Target, an ADP-ribose pyrophosphatase from Paenibacillus: MIKEEQPHKYHVLARGVILTDNHLLVAHCIGMDNTFLPGGHVEFHESIRTSLYREINEELGLISEVGPYIGAVEAEHEDEGTYHQEINHIFITKLENADYRKNPESKESHLEFYWIPINEMDRHNLLPQPMRKIIENYINDVEGPFFESTFEEV

Starting antibody Fv: VH: EVKLEESGGGLVQAGGSMKLSCVASGFTFSDYIINWVRQSPEKGLEWVAEIWRERSNYATHYAESVKGRFSISRDDSRSTVYLQMNNLRAEDTGIYYCTRMHPIGKNGEEYWGQGTSVTVSS VL: DIVLTQSPASLAVSPGQRATISCRPSESVLSDRIYFMNWFQQKPGQPPKLLIYAASKLASGVPARFTGSGSGTDFSLNIHPMEEDDIAMYFCQQSKLVHRTFGGGTKLEIK

Co-folded model of the target and the binder:
């Protein structure tokens, strides 16, 4: 639903679940209170998988293997008077030679990346919050694909 | 209030060494990435080095012009960042500023110290 | 590194008129739908002061007569109306990459 008085945008995002030794790689925008999965916007003329591969390379300088699709999370937020709605498409993603004891270096000045224990997603405020359920379902071998939403369901 | 106070500048001969310090106050120092930026009349503003937080293993990055000669470090318990400058060249002459990034989304250096002057004589 | 080509090198503007300064990056400064292009003002004897971040957002305490705009490969700083207090050097800066870079600067003077 579009309100004529408020600017609005819709975003399609690709996100990677990167796991090693019971640790999850998260991204953090420096100065914010939350973490999120590595990835970013799907660009025009690019597949979602290609966008995820490209974003990881741009942000980390690393080559990734984008694996199985496990689901999506829809979410909303407001930023300086603009309403944002987003859909996050989530893929299992691998980095070669990952070691949870060494956080990857960022190529972008506003982002840092670090490993968290998989049982500490709440403590590290991983958002959107339903993302945590999708990851938990995957590691507990619940059959997918999964869909979660921050919207209140009727 | 946020304060950044540089010290350690002065006159040095080419090939020599010098160590700059920057003492910070007014914020939780360990939460921030700290930079050195220098300025000269001929080259203008030039980012020199940065040091990241403990969470990022204190990762460091350097401008190509100083890589291998300069070393940035920090002591979070003293809220201090250092710049060790070795094998100094005439083109390293300038005012060296200690800077802290914008608190949300790292959109440039929001806080700057007053600077410390470095003059490298040949 | 991303090279920022800033123009003009010097500009003289009468009080009350518009000053426009251009900055052109050699490659994209866009990440996460944000243009990481910043503008700094430096008055004589002082360190640089942040004016504009994210291409168009005013830093705290900066007067609304300063306007940042642009996208893609063309960014500008506008000052309207020009005041004597605005005599300074102005620099653009990209902060997308950890290897940050600055434009060459523009000296703004009273005509």
């Amino acid at each position: 639903m579009i309100k004529e008085e408020q600017p609005h945008k819709y975003h399609v995002l690709a996100r990677g679940v990167i796991l090693t030794d019971n640790h999850l790689l998260v991204a953090h925008c420096i100065g914010m209170d939350n973490t999120f999965l590595p990835g970013g916007h799907v660009e025009f003329h690019e597949s979602i998988r290609t966008s995820l591969y490209r974003e990881i390379n741009e942000e980390l300088g690393l080559i990734s293997e984008v694996g199985p699709y496990i689901g999506a999370v829809e979410a909303e937020h407001e930023d300086e008077g603009t309403y944002h709605q987003e859909i996050n498409h989530i893929f299992i993603t691998k980095l070669e030679n990952a070691d949870y004891r060494k956080n990857p270096e960022s190529k972008e000045s506003h982002l840092e990346f670090y490993w968290i224990p998989i049982n500490e997603m709440d403590r590290h405020n991983l958002l959107p919050q339903p993302m945590r359920k999708i990851i938990e379902n995957y590691i507990n071998d619940v059959e997918g694909p999964f869909f979660e939403s921050t919207f209140e369901e009727v | 209030e946020v304060k950044l106070e540089e010290s350690g500048g002065g006159l040095v001969q080419a090939g020599g060494s010098m160590k700059l310090s920057c003492v910070a106050s007014g914020f939780t120092f360990s939460d921030y990435i700290i930079n050195w930026v220098r300025q000269s009349p001929e080259k203008g503003l030039e980012w020199v080095a940065e040091i990241w937080r403990e969470r990022s293993n204190y990762a460091t990055h350097y401008a190509e012009s100083v890589k291998g000669r300069f070393s940035i470090s920090r002591d979070d318990s003293r809220s201090t960042v250092y710049l060790q400058m070795n094998n100094l060249r005439a083109e390293d002459t300038g005012i060296y500023y200690c800077t802290r990034m914008h608190p949300i989304g790292k959109n440039g250096e929001e806080y700057w110290g007053q600077g410390t002057s470095v003059t490298v004589s040949s | 590194d991303i090279v920022l080509t800033q123009s003009p090198a010097s500009l003289a503007v009468s009080p009350g008129q518009r000053a426009t300064i251009s900055c052109r990056p050699s490659e994209s400064v866009l990440s996460d739908r944000i243009y990481f292009m910043n503008w700094f003002q430096q008055k004589p004897g002082q360190p640089p002061k942040l004016l504009i971040y994210a291409a168009s957002k005013l830093a705290s305490g900066v007067p609304a007569r300063f306007t940042g705009s642009g996208s893609g490969t063309d960014f500008s700083l506008n000052i309207h109306p020009m005041e004597e207090d605005d005599i300074a050097m102005y620099f653009c800066q990209q902060s997308k990459l950890v290897h940050r870079t600055f434009g060459g600067g523009t000296k703004l003077e009273i005509k």

The site centres on a target loop running from Lys102 to His110 and the adjoining strand residues Leu111, Glu112 and Tyr114. It also takes in His28 to Met32, along with Lys9, His11, His41, Glu59 and Glu80.

Binder residues are marked HC (heavy chain) or LC (light chain), unmarked residues belong to the target, and numbering is sequential along each chain. All structures and binding outcomes are computed rather than measured. Each trial modifies the baseline, the best design so far, which is replaced only when a variant improves on it.

## Trial 1: HC R55I + LC R33W

HC Arg55, in CDR-H2, forms a salt bridge with Glu112, hydrogen-bonds to Asn103 through backbone and rests on Tyr114. LC Arg33, in CDR-L1, lies against His41 and pairs with Glu43. With both changes in place, predicted binding is far weaker than for the baseline. No reliable complex emerges. Hydrophobic side chains cannot replace either charge pair, but the loss cannot be assigned to one change.

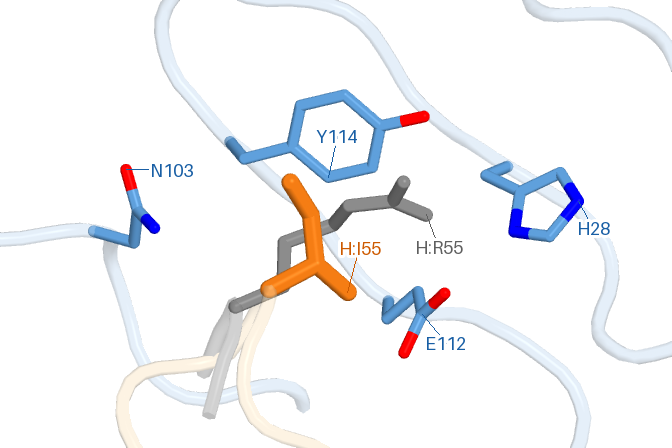
HC R55I near His28, Asn103, Glu112 and Tyr114, with the old side chain gray, the new one orange and target residues blue. Only one of the repeated predictions is pictured each time, with dashes for its possible hydrogen bonds; the discussion ignores those that don't recur across predictions.

## Trial 2: HC R55L + LC F36N

Here leucine replaces the arginine that pairs with Glu112, and asparagine replaces LC Phe36, a CDR-L1 residue lying against His110. Predicted binding worsens sharply, and the pose is uncertain. Two failures now share the removal of HC Arg55, which suggests that its charge matters, although neither isolates it.

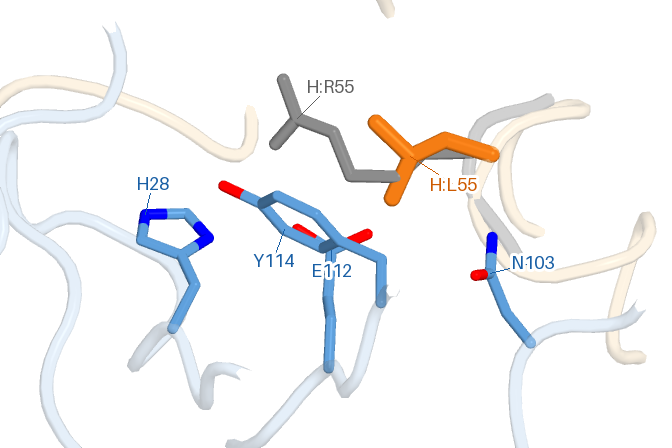
HC R55L near His28, Asn103, Glu112 and Tyr114.

## Trial 3: LC S31N

LC Ser31, in CDR-L1, hydrogen-bonds to Glu108. One would expect this variant to bind far more weakly than the baseline. It has no dependable pose. Asparagine can also donate hydrogen bonds, so the site probably requires the short reach of serine's hydroxyl.

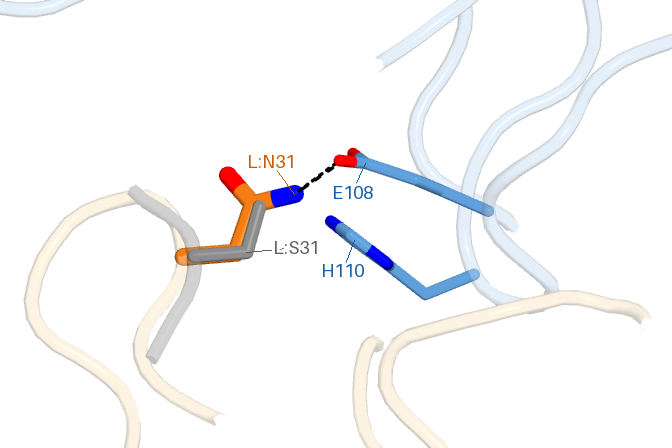
LC S31N near Glu108 and His110.

## Trial 4: LC L97E

LC Leu97, in CDR-L3, only grazes Lys107 and Ser109. Predicted affinity decreases relative to the baseline. Glutamate is equally peripheral and forms no salt bridge with Lys107. The contacts do not explain the loss.

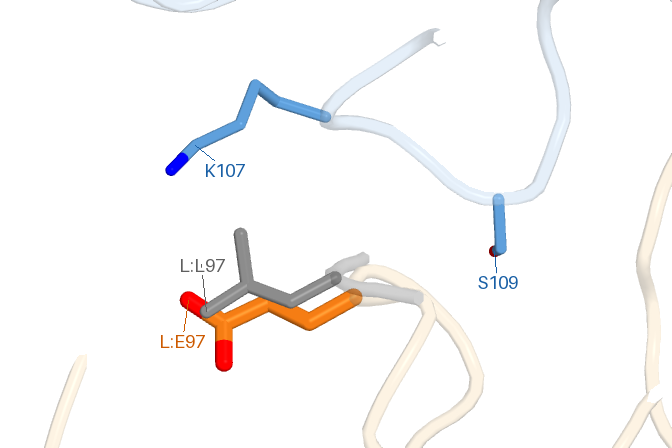
LC L97E near Lys107 and Ser109.

## Trial 5: HC R53L

HC Arg53, in CDR-H2, also forms a salt bridge with Glu112. With leucine in its place, predicted binding is far weaker, and the complex cannot be placed with confidence. This single change suggests that Glu112 needs a positive partner here, even with HC Arg55 present.

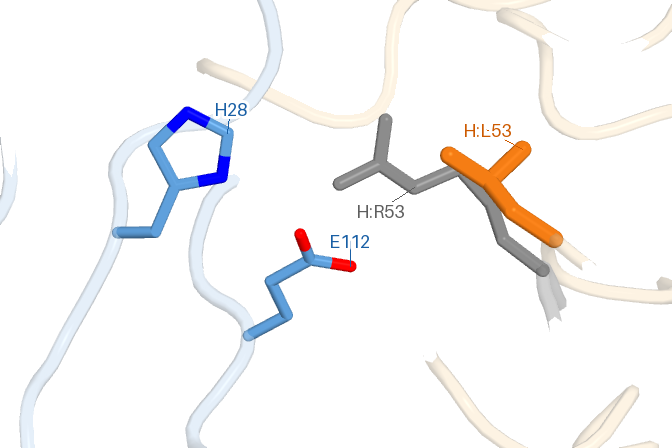
HC R53L, laid onto the baseline pose, near His28 and Glu112.

## Trial 6: HC I104L + LC K96R

HC Ile104, in CDR-H3, brushes Ile30 and Met32, while LC Lys96, in CDR-L3, shares a backbone hydrogen bond with Ser109. Modelled binding worsens. LC Arg96 keeps that bond and adds a salt bridge to Glu108, HC Ser56 gains a hydrogen bond to Glu112, and HC Leu104 just reaches Gly31. Added polar contacts thus need not improve a design, and these leave the decline unexplained.

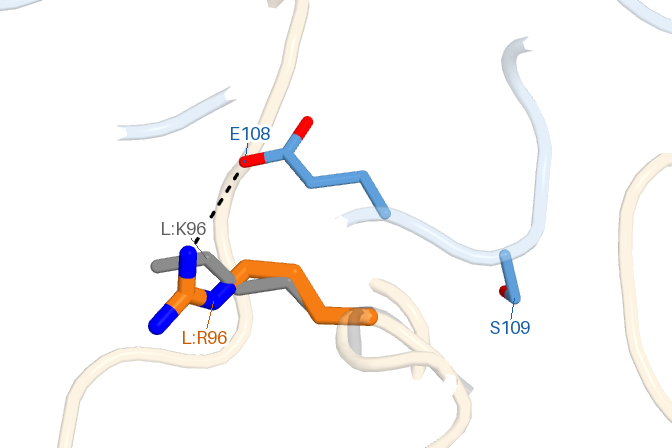
LC K96R near Glu108 and Ser109.

## Trial 7: LC K96L

Leucine now replaces the lysine whose backbone meets Ser109. The variant is expected to bind more weakly than the baseline. The backbone bond survives and leucine settles against Glu108, but HC Trp52 loses its packing on Ser109. The side chain here may influence how the target loop is seated.

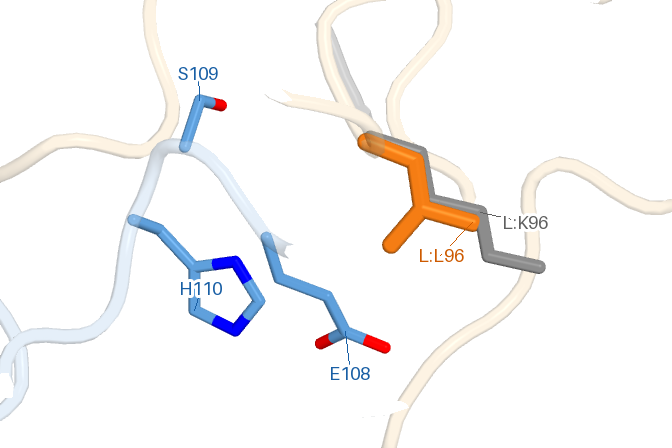
LC K96L near Glu108, Ser109 and His110.

## Trial 8: LC F36T + LC V98W

LC Phe36 rests on His110. LC Val98, in CDR-L3, bonds to Lys107 backbone to backbone and lies against Glu108 and Ser109. Predicted affinity falls steeply, leaving no trustworthy pose. Threonine may offer His110 too little surface, or tryptophan may crowd the loop; the trial cannot separate these effects.

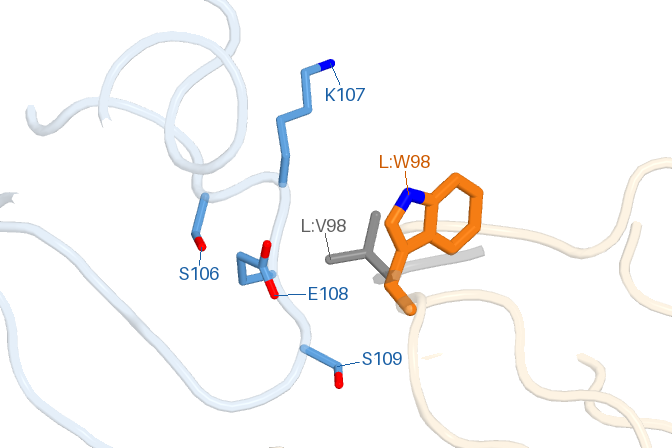
LC V98W near target residues Ser106 to Ser109.

## Trial 9: LC F36S

The phenylalanine beside His110 is now changed alone. With serine there, computed binding is far weaker, again without a reliable complex. All three small polar replacements accompany large losses, and this one isolates the position. His110 probably needs a broad nonpolar face to rest on.

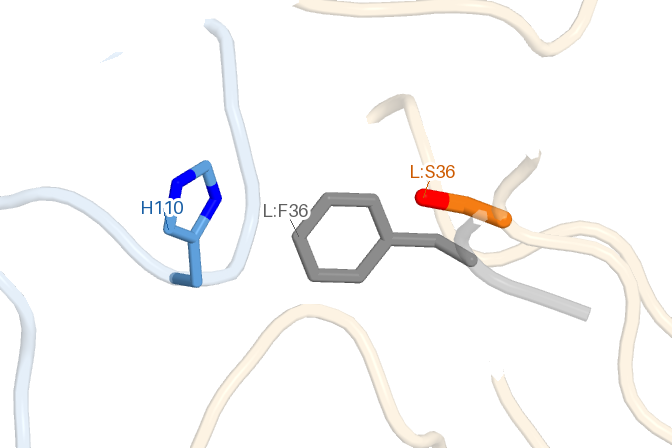
LC F36S near His110.

## Trial 10: LC S31V

Valine replaces the serine that hydrogen-bonds to Glu108. Predicted binding worsens greatly, and no convincing pose is found. Valine lacks a hydroxyl and, like asparagine, is larger than serine. Both results suggest a tight space suited to a small hydrogen-bond donor.

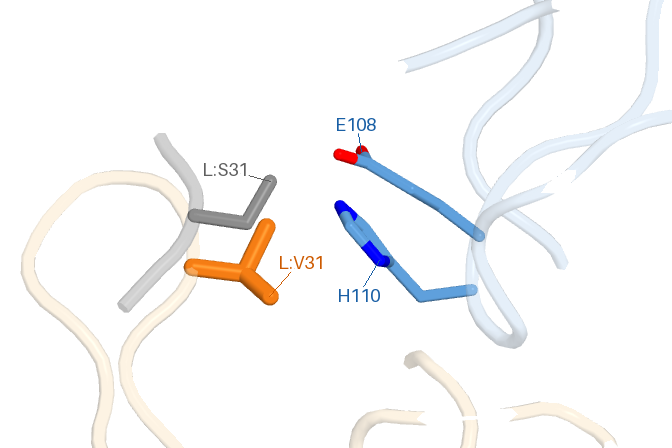
LC S31V near Glu108 and His110.

## Trial 11: HC W52R

HC Trp52, in CDR-H2, packs against Ile30, Ser106, Ser109, Leu111 and Glu112. One would expect the arginine variant to bind more tightly, and it becomes the baseline. HC Arg52 hydrogen-bonds to the backbone of Glu108, Ser109 and Leu111, and HC Ile104 comes to rest on His110. The guanidinium group probably satisfies backbone carbonyls that tryptophan merely covers.

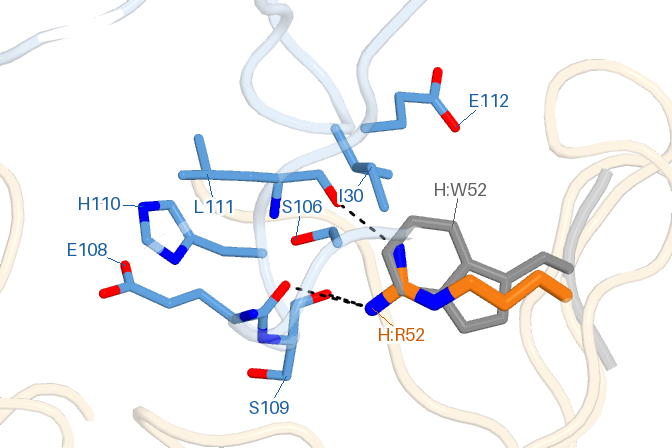
HC W52R near Ile30, Ser106 and target residues Glu108 to Glu112.

## Trial 12: LC D32G + LC V98G

LC Asp32, in CDR-L1, hydrogen-bonds to His110 but sits near the like charge of Glu59. LC Val98 bonds to the Lys107 backbone and packs against Lys107 and Glu108. Predicted affinity decreases greatly. The glycines only skim His41 and Ser109, respectively, and the pose shifts. HC Arg52 loses its bond to Glu108, and HC Arg55 loses His28 and its Glu112 salt bridge, despite new heavy-chain contacts with Asn103, Ile30 and His28. Lost support and added flexibility probably outweigh any relief of repulsion, although neither change is isolated.

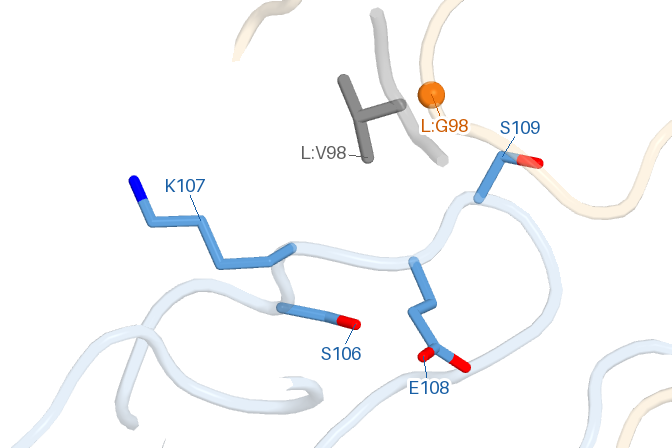
LC V98G near target residues Ser106 to Ser109.

## Trial 13: HC I104T

In the current baseline, HC Ile104 rests on His110. With threonine in its place, predicted binding is weaker. Threonine makes only glancing contact with Cys29, Ile30 and Gly31, and HC Pro103 leaves Ile30. Since leucine here also accompanies a decline, isoleucine's particular shape may help position CDR-H3.

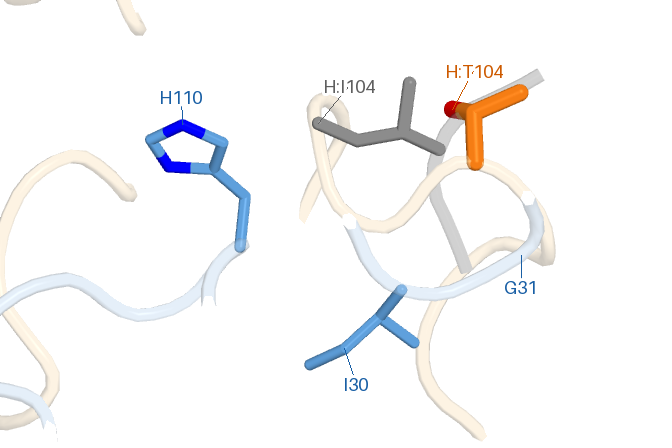
HC I104T near Ile30, Gly31 and His110.

## Trial 14: HC M101G

HC Met101, in CDR-H3, lies against Ser109. Modelled binding holds at about the same level, so the baseline keeps methionine. Glycine makes no lasting target contact, and HC Pro103 again leaves Ile30. Neither contact appears to contribute much.

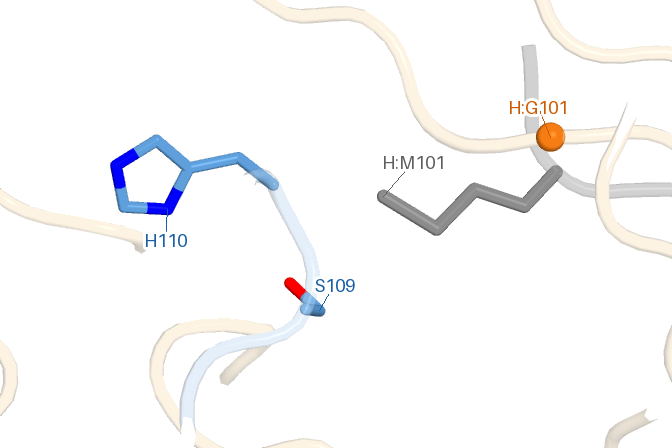
HC M101G near Ser109 and His110.

## Trial 15: HC P103T

HC Pro103, in CDR-H3, packs against Ile30 and Gly31. The variant is expected to bind more tightly and is carried forward. Threonine keeps the Ile30 contact and HC Arg53 gains packing on Glu112, while HC Ile33 leaves Ile30 and HC Ile104 leaves His110. These exchanges do not clearly explain the gain; removing proline's constraint may let the loop settle better.

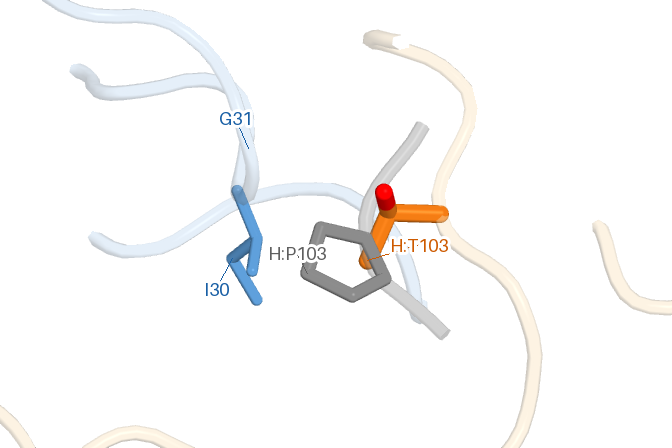
HC P103T near Ile30 and Gly31.

## Trial 16: HC N57D + LC R33E

HC Asn57, in CDR-H2, lightly touches Lys102 and Asn103, and LC Arg33 now lies against His11 and His41. Predicted affinity increases, and both changes are kept. HC Asp57 hydrogen-bonds to the Asn103 backbone, while LC Glu33 retains the histidine packing and forms a salt bridge with Lys9. HC Arg53 gives up its packing on Glu112 but keeps the salt bridge. Carboxylates plausibly suit both a backbone amide and a lysine, though the credit cannot be divided.

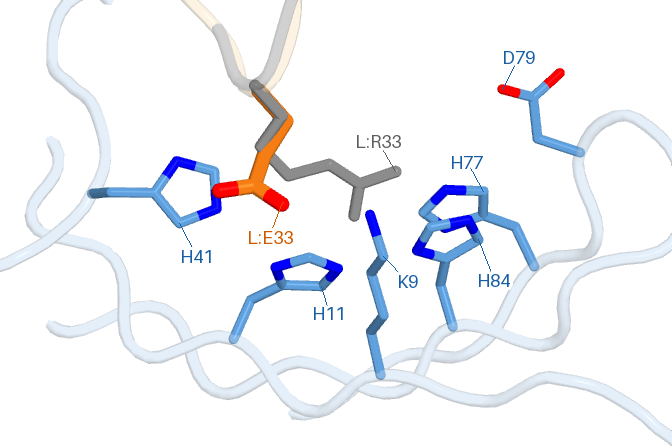
LC R33E near Lys9, His11, His41, His77, Asp79 and His84.

## What the target wants

The best design carries HC W52R + HC N57D + HC P103T + LC R33E. It has a confidently modelled interface and is predicted to bind far better than the starting Fv.

Final sequence: VH: EVKLEESGGGLVQAGGSMKLSCVASGFTFSDYIINWVRQSPEKGLEWVAEIRRERSDYATHYAESVKGRFSISRDDSRSTVYLQMNNLRAEDTGIYYCTRMHTIGKNGEEYWGQGTSVTVSS VL: DIVLTQSPASLAVSPGQRATISCRPSESVLSDEIYFMNWFQQKPGQPPKLLIYAASKLASGVPARFTGSGSGTDFSLNIHPMEEDDIAMYFCQQSKLVHRTFGGGTKLEIK

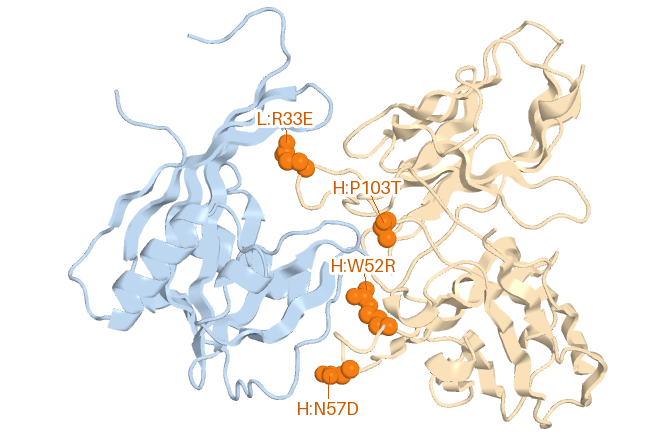
The final complex, with the target pale blue, the binder pale orange and side chains that differ from the start as orange spheres.

The predictions favor a binder that grips the target from Lys107 to Glu112. On the heavy chain, this calls for arginine at HC 52 to bond to the backbone, and arginine at HC 53, and probably HC 55, to pair with Glu112. On the light chain, it calls for a small hydroxyl at LC 31 for Glu108 and an aromatic ring at LC 36 for His110, with CDR-L3 meeting the loop backbone to backbone.

Around this core, the predictions favor threonine at HC 103, isoleucine at HC 104, lysine at LC 96 and leucine at LC 97. Acidic residues at HC 57 and LC 33 are favored as a pair, while HC 101 tolerates losing its side chain. They argue against hydrophobic replacements for the arginines facing Glu112, larger residues at LC 31, small polar residues at LC 36, and glycines at both LC 32 and LC 98.